User: The target is a gammaproteobacterial cation transporter, possibly just one domain: MNEINLEQVRAAMFTDPGVKAVDDLRLVPAKEHGRAIAATITVAAPSVDLDLVHAVTARVLADQFGIDQVMLCFNDPGPVPPPPTAAPLKKL

The starting nanobody, numbered sequentially along its chain, is: QVQLAESGGGLVQPGGSLRLSCSASGGTFRIGLMGWYRQAPGKQRELVASILLRTDSNTNYADSVKGRFTISRDNVEKRVYLEMNNLKPEDTAVYYCNAVGPRPDYWGQGTQVTVSS

In silico complex, binder last:
């Protein structure tokens, strides 16, 4: 049985250094034939070339898993995370 | 437009070695991945090895060539090399260079590698 292992697919998506996080990775219906996946990628920096990440990711997944279509949504890395809650604010 | 030039193919005895080279030239493009694929008569084209041009060390190899083949890149130019050691008759194929950018992929014309005694 030739099943796609989504854990292995997720690991392979980190091949491109522009990929910081991968969420909502799932199989989706292909347009006509073959296999398709969808995922949400958080990019490592705002300057990351999204079209290039898509192209590299699609090639890697086609070569390793025979995936024919890769549908990606991109998130920016987001604002700088707030500092961890280090200490309560001084009060009283 | 990117053009790919392959070199280094030829005829070699089993157990021998070859080094393939591929250089990309032409317009300024964002190439993120380069690699080598091969196609033997009657078979589909298959990945041999690939290397990211955006990091120093991220490589991928087909299982059949691991430990025998090494892909590497020039730090300055869009050029990659494939060192092929301990060659076997089943490595006989046309080897194609490929470059991946945001637009359709670029492919070389291919270089023949023949392993025969």
């Amino acid at each position: 049985m030739n099943e796609i292992n989504l854990e292995q697919v997720r690991a392979a998506m980190f091949t491109d250094p522009g990929v910081k996080a991968v969420d909502d990775l799932r199989l989706v219906p292909a347009k006509e034939h073959g296999r398709a996946i969808a995922a949400t990628i958080t990019v490592a920096a705002p300057s990351v070339d999204l079209d290039l990440v898509h192209a590299v990711t699609a090639r890697v997944l086609a070569d390793q898993f025979g995936i024919d279509q890769v549908m990606l949504c991109f998130n920016d890395p987001g604002p700088v995370p707030p500092p961890p809650t280090a200490a309560p604010l001084k009060k009283l | 437009q990117v053009q790919l030039a392959e070199s280094g193919g030829g005829l070699v005895q089993p157990g021998g070695s070859l080094r393939l080279s591929c250089s990309a030239s032409g317009g300024t493009f964002r190439i993120g991945l380069m690699g080598w694929y091969r196609q033997a008569p009657g078979k589909q084209r298959e990945l041999v090895a690939s290397i990211l041009l955006r990091t120093d060390s991220n490589t991928n190899y087909a299982d059949s060539v691991k430990g025998r083949f090494t892909i590497s890149r020039d730090n300055v130019e869009k050029r990659v090399y494939l060192e092929m050691n301990n060659l076997k008759p089943e490595d006989t194929a046309v080897y194609y260079c490929n470059a991946v950018g945001p637009r359709p992929d670029y492919w070389g014309q291919g270089t023949q590698v023949t392993v025969s005694s």

Where does it sit?

Advisor: Against a mostly helical surface including target Thr15, Leu52, Ala55, Val56, Arg59 and Asp63, with Asp16, Pro17 and Asp49 in adjoining loops. All structures and binding outcomes here are computed, not measured. Residues are the nanobody's unless marked as the target's.

User: Take Arg30→His, Gly32→Ala, Leu52→Gln and Val100→Asn. Arg30 pairs with target Asp49, Gly32 grazes target Leu52 and Val56, Leu52 meets target Thr15, and Val100 rests on target Ala55, Val56 and Arg59. How does this mutant fare against the starting template?

Advisor: Far worse in prediction, with no reliable pose. Weakening a charge pair while making two hydrophobic contacts polar is probably costly.

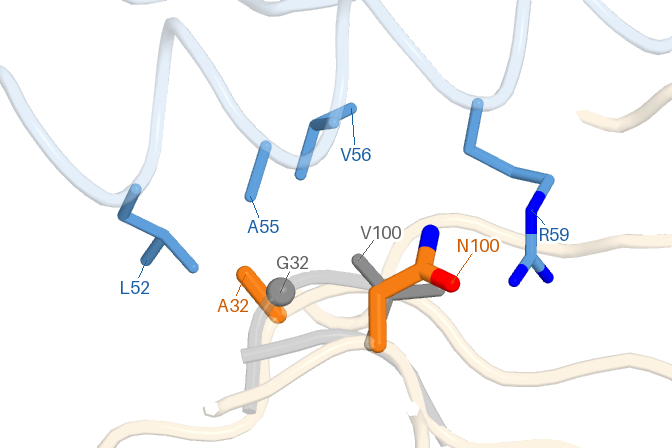
Val100→Asn and Gly32→Ala overlaid on the template pose near target Leu52, Ala55, Val56 and Arg59, with old side chains gray, new ones orange and target residues blue. In every panel, a dashed line is a polar contact in that particular model; the description keeps to bonds found in a majority of the models.

User: I'm tempted to skip Arg54→Asn, Asn98→Ser, Val100→Leu and Asp105→Lys. Arg54 pairs with target Asp16 and touches target Pro17 and Leu52; the others contact target Arg59. Would I miss a better binder?

Advisor: No, predicted binding collapses and the placement is uncertain. Two salt bridges lose their partners, and Lys105 may repel target Arg59.

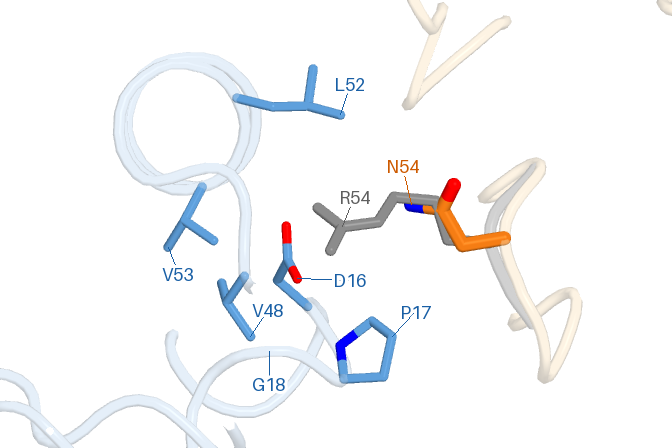
Arg54→Asn overlaid on the template pose near target Asp16, Pro17 and Leu52.

User: Assess Leu33→Phe, Leu52→Tyr, Thr55→Asp and Val100→Thr. Leu33 leans on target Arg59, and Thr55 brushes target Pro17. Gain or loss?

Advisor: A large predicted loss, without a dependable pose. The aromatic rings may crowd the space the leucines fit.

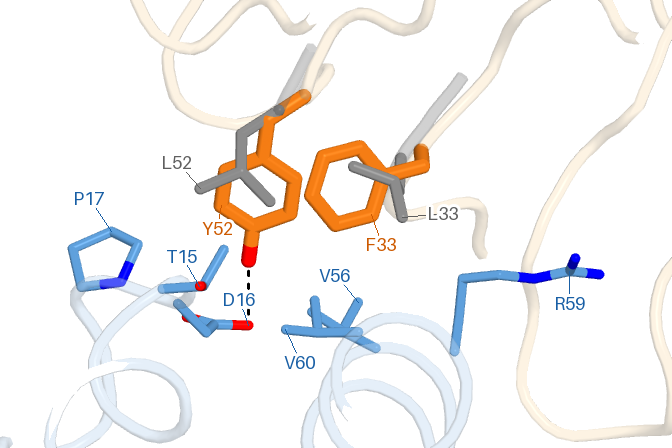
Leu52→Tyr and Leu33→Phe near target Thr15, Val56 and Arg59.

User: Consider Asn58→Arg and Arg103→Tyr. Asn58 just reaches target Thr15; Arg103 has no lasting contact. Do they raise, lower or preserve binding?

Advisor: They raise predicted binding, and this becomes the template. Arg58 lies against target Thr15, plausibly thanks to its longer reach. Tyr103 finds no steady partner, and Val100 loses target Val56. Either mutation could be responsible.

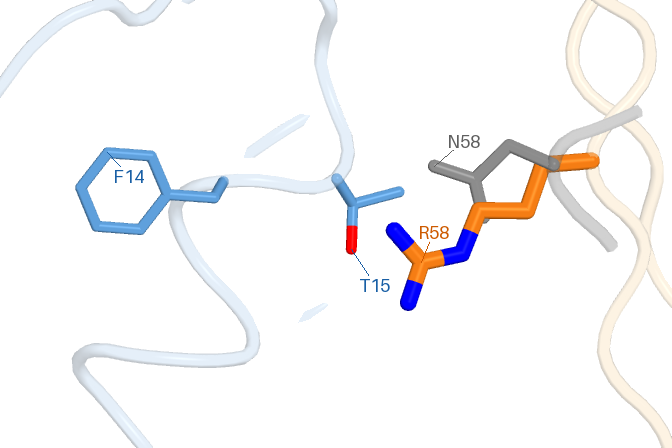
Asn58→Arg beside target Phe14 and Thr15.

User: How does Gly32→Val, Leu33→Gln, Arg58→Leu and Val100→Trp compare? Arg58 meets target Thr15, while Leu33 and Val100 both touch target Arg59.

Advisor: It is predicted to fare much worse, with no trustworthy pose. Valine and tryptophan may be too bulky against the target helix.

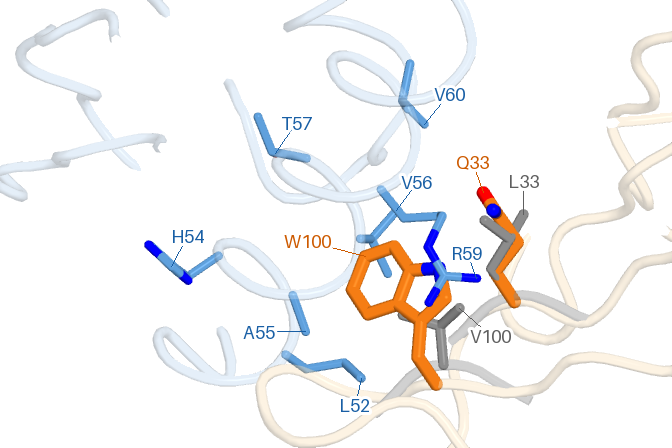
Val100→Trp and Leu33→Gln overlaid on the template pose near target Ala55, Val56 and Arg59.

User: Would dropping Ile31→Tyr, Gly32→Ser, Leu52→Phe and Gly101→Leu cost me anything? Ile31 and both glycines skim target Leu52; our Leu52 touches target Thr15.

Advisor: No, modelled binding declines steeply and the pose is unresolved. All four add bulk, perhaps more than fits.

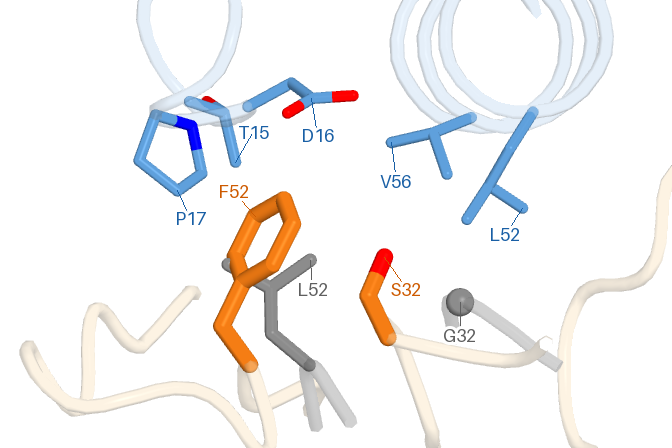
Leu52→Phe and Gly32→Ser near target Thr15, Leu52 and Val56.

User: Is affinity likely to rise or fall with Leu52→His, Arg54→Ile, Thr55→Phe and Pro102→Trp? The first three contact the target's Thr15–Pro17 stretch, and Pro102 touches target Asp51.

Advisor: It is expected to fall sharply, with no clear docking. Isoleucine cannot pair with target Asp16, and three new aromatic rings may fit poorly.

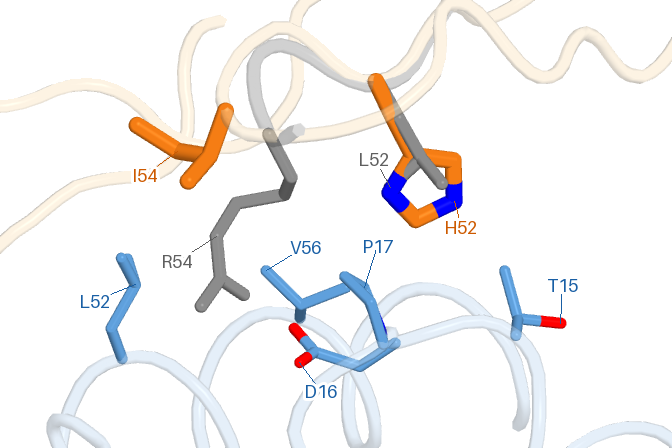
Leu52→His and Arg54→Ile overlaid on the template pose near target Thr15, Asp16 and Pro17.

User: What do Phe29→Glu, Ile31→Leu, Gly101→Pro and Asp105→Glu do to binding? Phe29 has no steady partner, Ile31 and Gly101 graze target Leu52, and Asp105 pairs with target Arg59.

Advisor: They raise it in prediction, giving a new template. Glu105 keeps the salt bridge, Glu29 stays unengaged, and Leu31 and Pro101 touch only lightly. Nearby, Val100 regains target Val56, Pro102 reaches target Leu52, and Tyr103 meets target His54, though Tyr37 and Asn98 lose hydrogen bonds to target Arg59. Proline may stiffen CDR3 in a useful shape, but its effect isn't isolated.

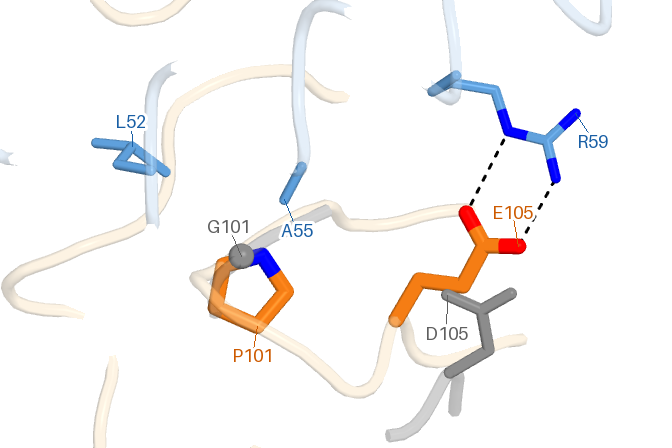
Gly101→Pro and Asp105→Glu beside target Leu52, Ala55 and Arg59.

User: How about Gly32→Asp with Arg58→Trp? Gly32 sits close to target Leu52 and Val56, and Arg58 against target Thr15.

Advisor: Far worse by prediction, with no convincing pose. A carboxylate beside hydrophobic residues is a plausible cause, though tryptophan may contribute.

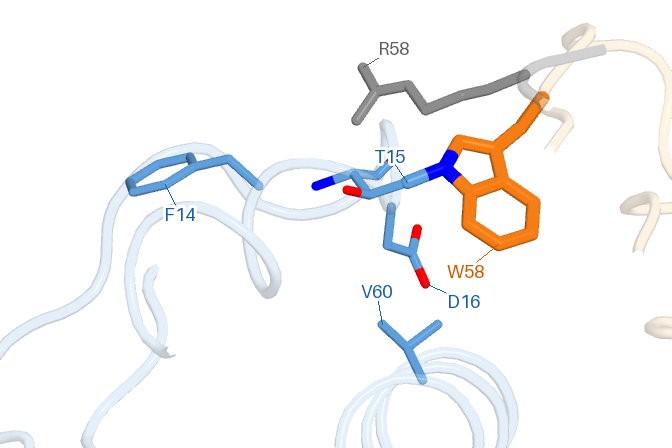
Arg58→Trp near target Phe14, Thr15 and Asp16.

User: I might omit Gly32→Pro with Tyr103→Arg. Gly32 makes only glancing contact, and Tyr103 rests on target His54 and Ala55. Is that a missed improvement?

Advisor: No, computed binding drops heavily. Pro32 nestles against target Leu52 and Val56, and other contacts appear, including a salt bridge from Arg30 to target Asp51. But Arg103 holds nothing steadily, and Val100 loses target Val56. Losing the ring or distorting CDR1 may outweigh the additions.

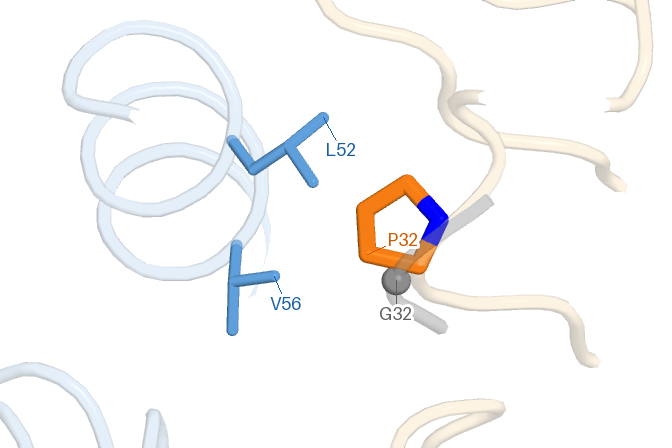
Gly32→Pro beside target Leu52 and Val56.

User: Assess Leu33→Thr, Leu52→Phe, Asn98→Asp and Tyr103→His. Leu33 and, faintly, Asn98 touch target Arg59; Leu52 meets target Thr15, and Tyr103 target His54 and Ala55.

Advisor: A major loss of predicted affinity, with the placement in doubt. Reshaping three packing residues may cost more than an acid near target Arg59 could repay.

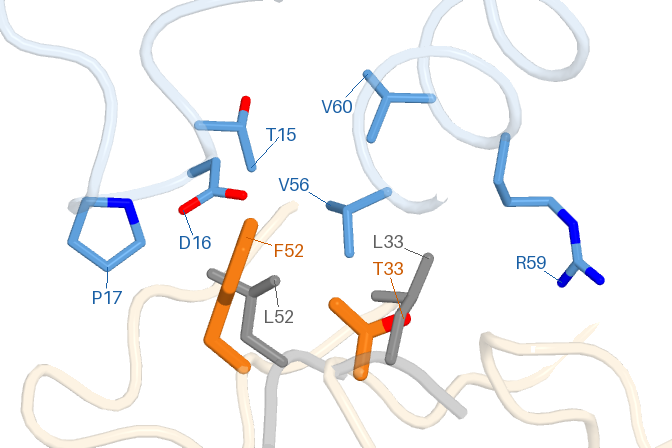
Leu52→Phe and Leu33→Thr near target Thr15, Val56 and Arg59.

User: Consider Arg30→Phe, at the salt bridge to target Asp49, and Gly32→Tyr, beside target Leu52 and Val56. What happens to binding?

Advisor: The prediction is much lower, and the nanobody shifts. Phe30 has no stable contact, while Tyr32 lands on target Asp16 and Pro17. Leu33 slides from target Arg59 to Val60; Leu52 loses target Thr15, and Arg54 its salt bridge. Despite new hydrogen bonds from Tyr37 and Ser50, the tyrosine seems to displace useful contacts.

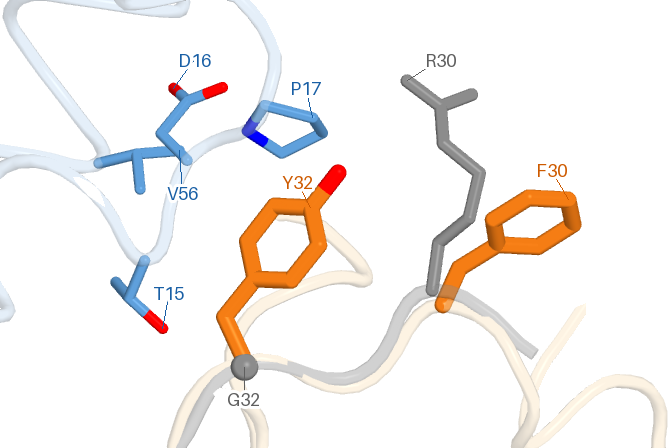
Gly32→Tyr and Arg30→Phe near target Asp16, Pro17 and Val56, with the old binder overlaid on the new pose.

User: How does Arg30→Gly, Thr55→Ile, Tyr103→Phe and Glu105→Tyr fare? The originals contact target Asp49, Pro17, His54 and Arg59, respectively.

Advisor: Far worse in the model, with no settled pose. Removing two salt-bridging side chains is the likeliest explanation.

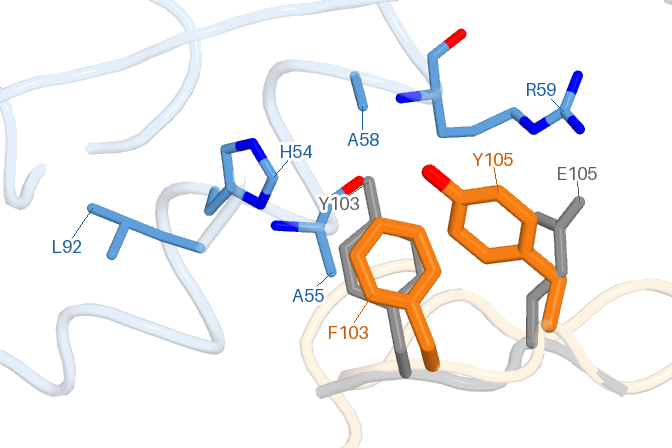
Glu105→Tyr and Tyr103→Phe overlaid on the template pose near target His54, Ala55 and Arg59.

User: Can I leave out Arg30→Leu with Arg54→Asp? These arginines pair with target Asp49 and Asp16.

Advisor: Yes, predicted binding plunges and no credible pose emerges. Both positive charges go, and Asp54 probably repels target Asp16.

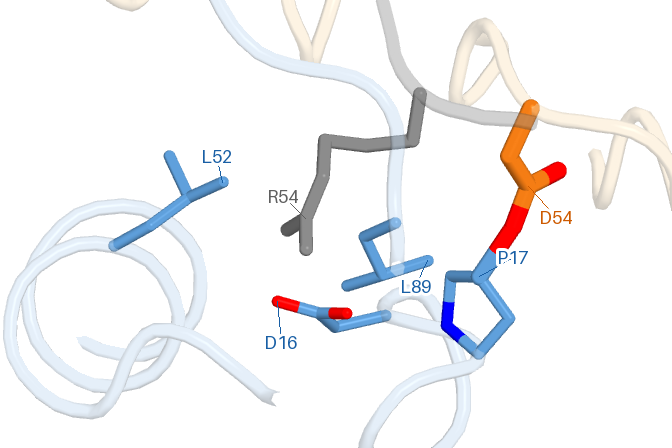
Arg54→Asp near target Asp16, Pro17 and Leu52.

User: Gain or loss for Arg30→Thr, Leu31→Met, Pro102→Lys and Tyr103→Arg? Arg30 pairs with target Asp49, Leu31 brushes target Leu52, Pro102 touches target Asp51 and Leu52, and Tyr103 covers target His54 and Ala55.

Advisor: A large expected loss. Lys102 keeps proline's contacts and takes over the bridge to target Asp49. Thr30 only skims target Leu52, Met31 and Arg103 lack steady partners, and Val100 loses target Val56. Relocating the charge apparently cannot offset the lost packing.

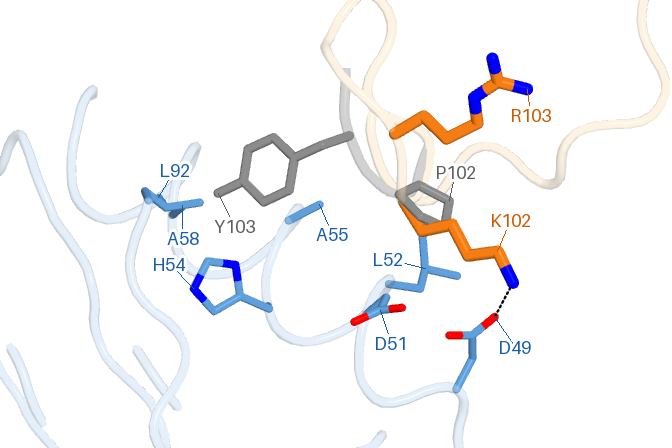
Pro102→Lys and Tyr103→Arg near target Asp49, Asp51, Leu52 and His54.

User: Consider Arg54→Tyr and Glu105→Asp, at the salt bridges to target Asp16 and Arg59. Is binding raised, lowered or preserved?

Advisor: Greatly lowered, by prediction. Asp105 keeps its bridge, while Tyr54 hydrogen-bonds to target Asp16 and touches target Leu52. Thr55 and Arg58 gain contacts, but Tyr103 leaves target His54 and Ala55. A neutral hydrogen bond may replace the charge pair poorly, or the shorter acid may shift CDR3.

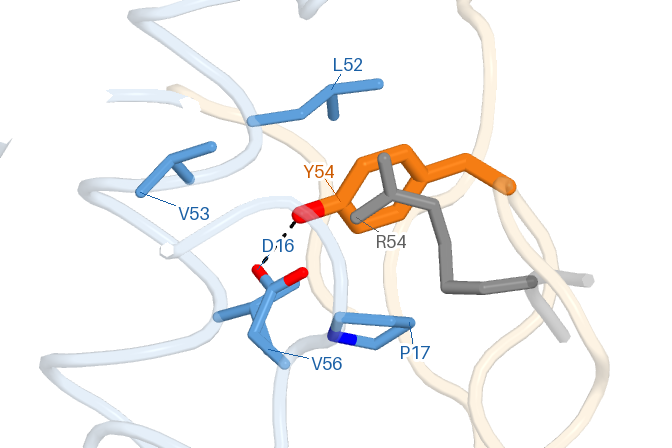
Arg54→Tyr beside target Asp16, Pro17 and Leu52.

User: Which design is best overall?

Advisor: The template carrying Phe29→Glu, Ile31→Leu, Asn58→Arg, Gly101→Pro, Arg103→Tyr and Asp105→Glu. It is predicted to bind far better than the start, with moderate confidence in the interface: QVQLAESGGGLVQPGGSLRLSCSASGGTERLGLMGWYRQAPGKQRELVASILLRTDSRTNYADSVKGRFTISRDNVEKRVYLEMNNLKPEDTAVYYCNAVPPYPEYWGQGTQVTVSS

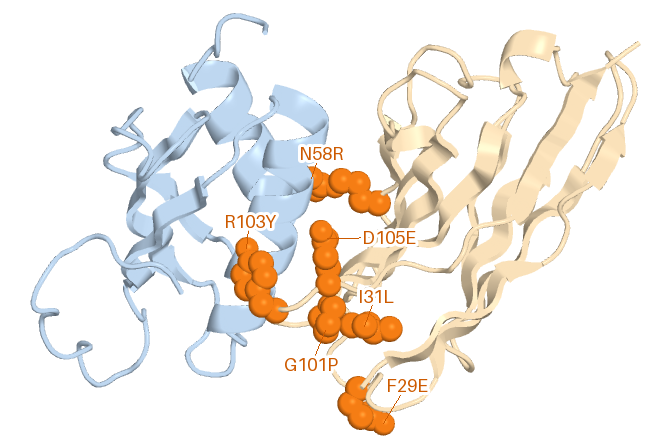
The final complex, with the target pale blue, the nanobody pale orange and the changed side chains as orange spheres.

User: What does this target want from a binder?

Advisor: The predictions favor three charge pairs: Arg30 with target Asp49, Arg54 with target Asp16, and an acid at 105 with target Arg59. They favor compact hydrophobic residues at Leu33, Val100 and Pro102 along the target helix, with Tyr103 over target His54 and Ala55. Leu52 and Arg58 meet target Thr15, while framework Tyr37 and Leu47 hold target Asp63.

They disfavor removing those charges, replacing Gly32, or putting aromatic or polar residues at 33, 52 and 100. Since mutations always come in groups, each single-position preference remains an inference.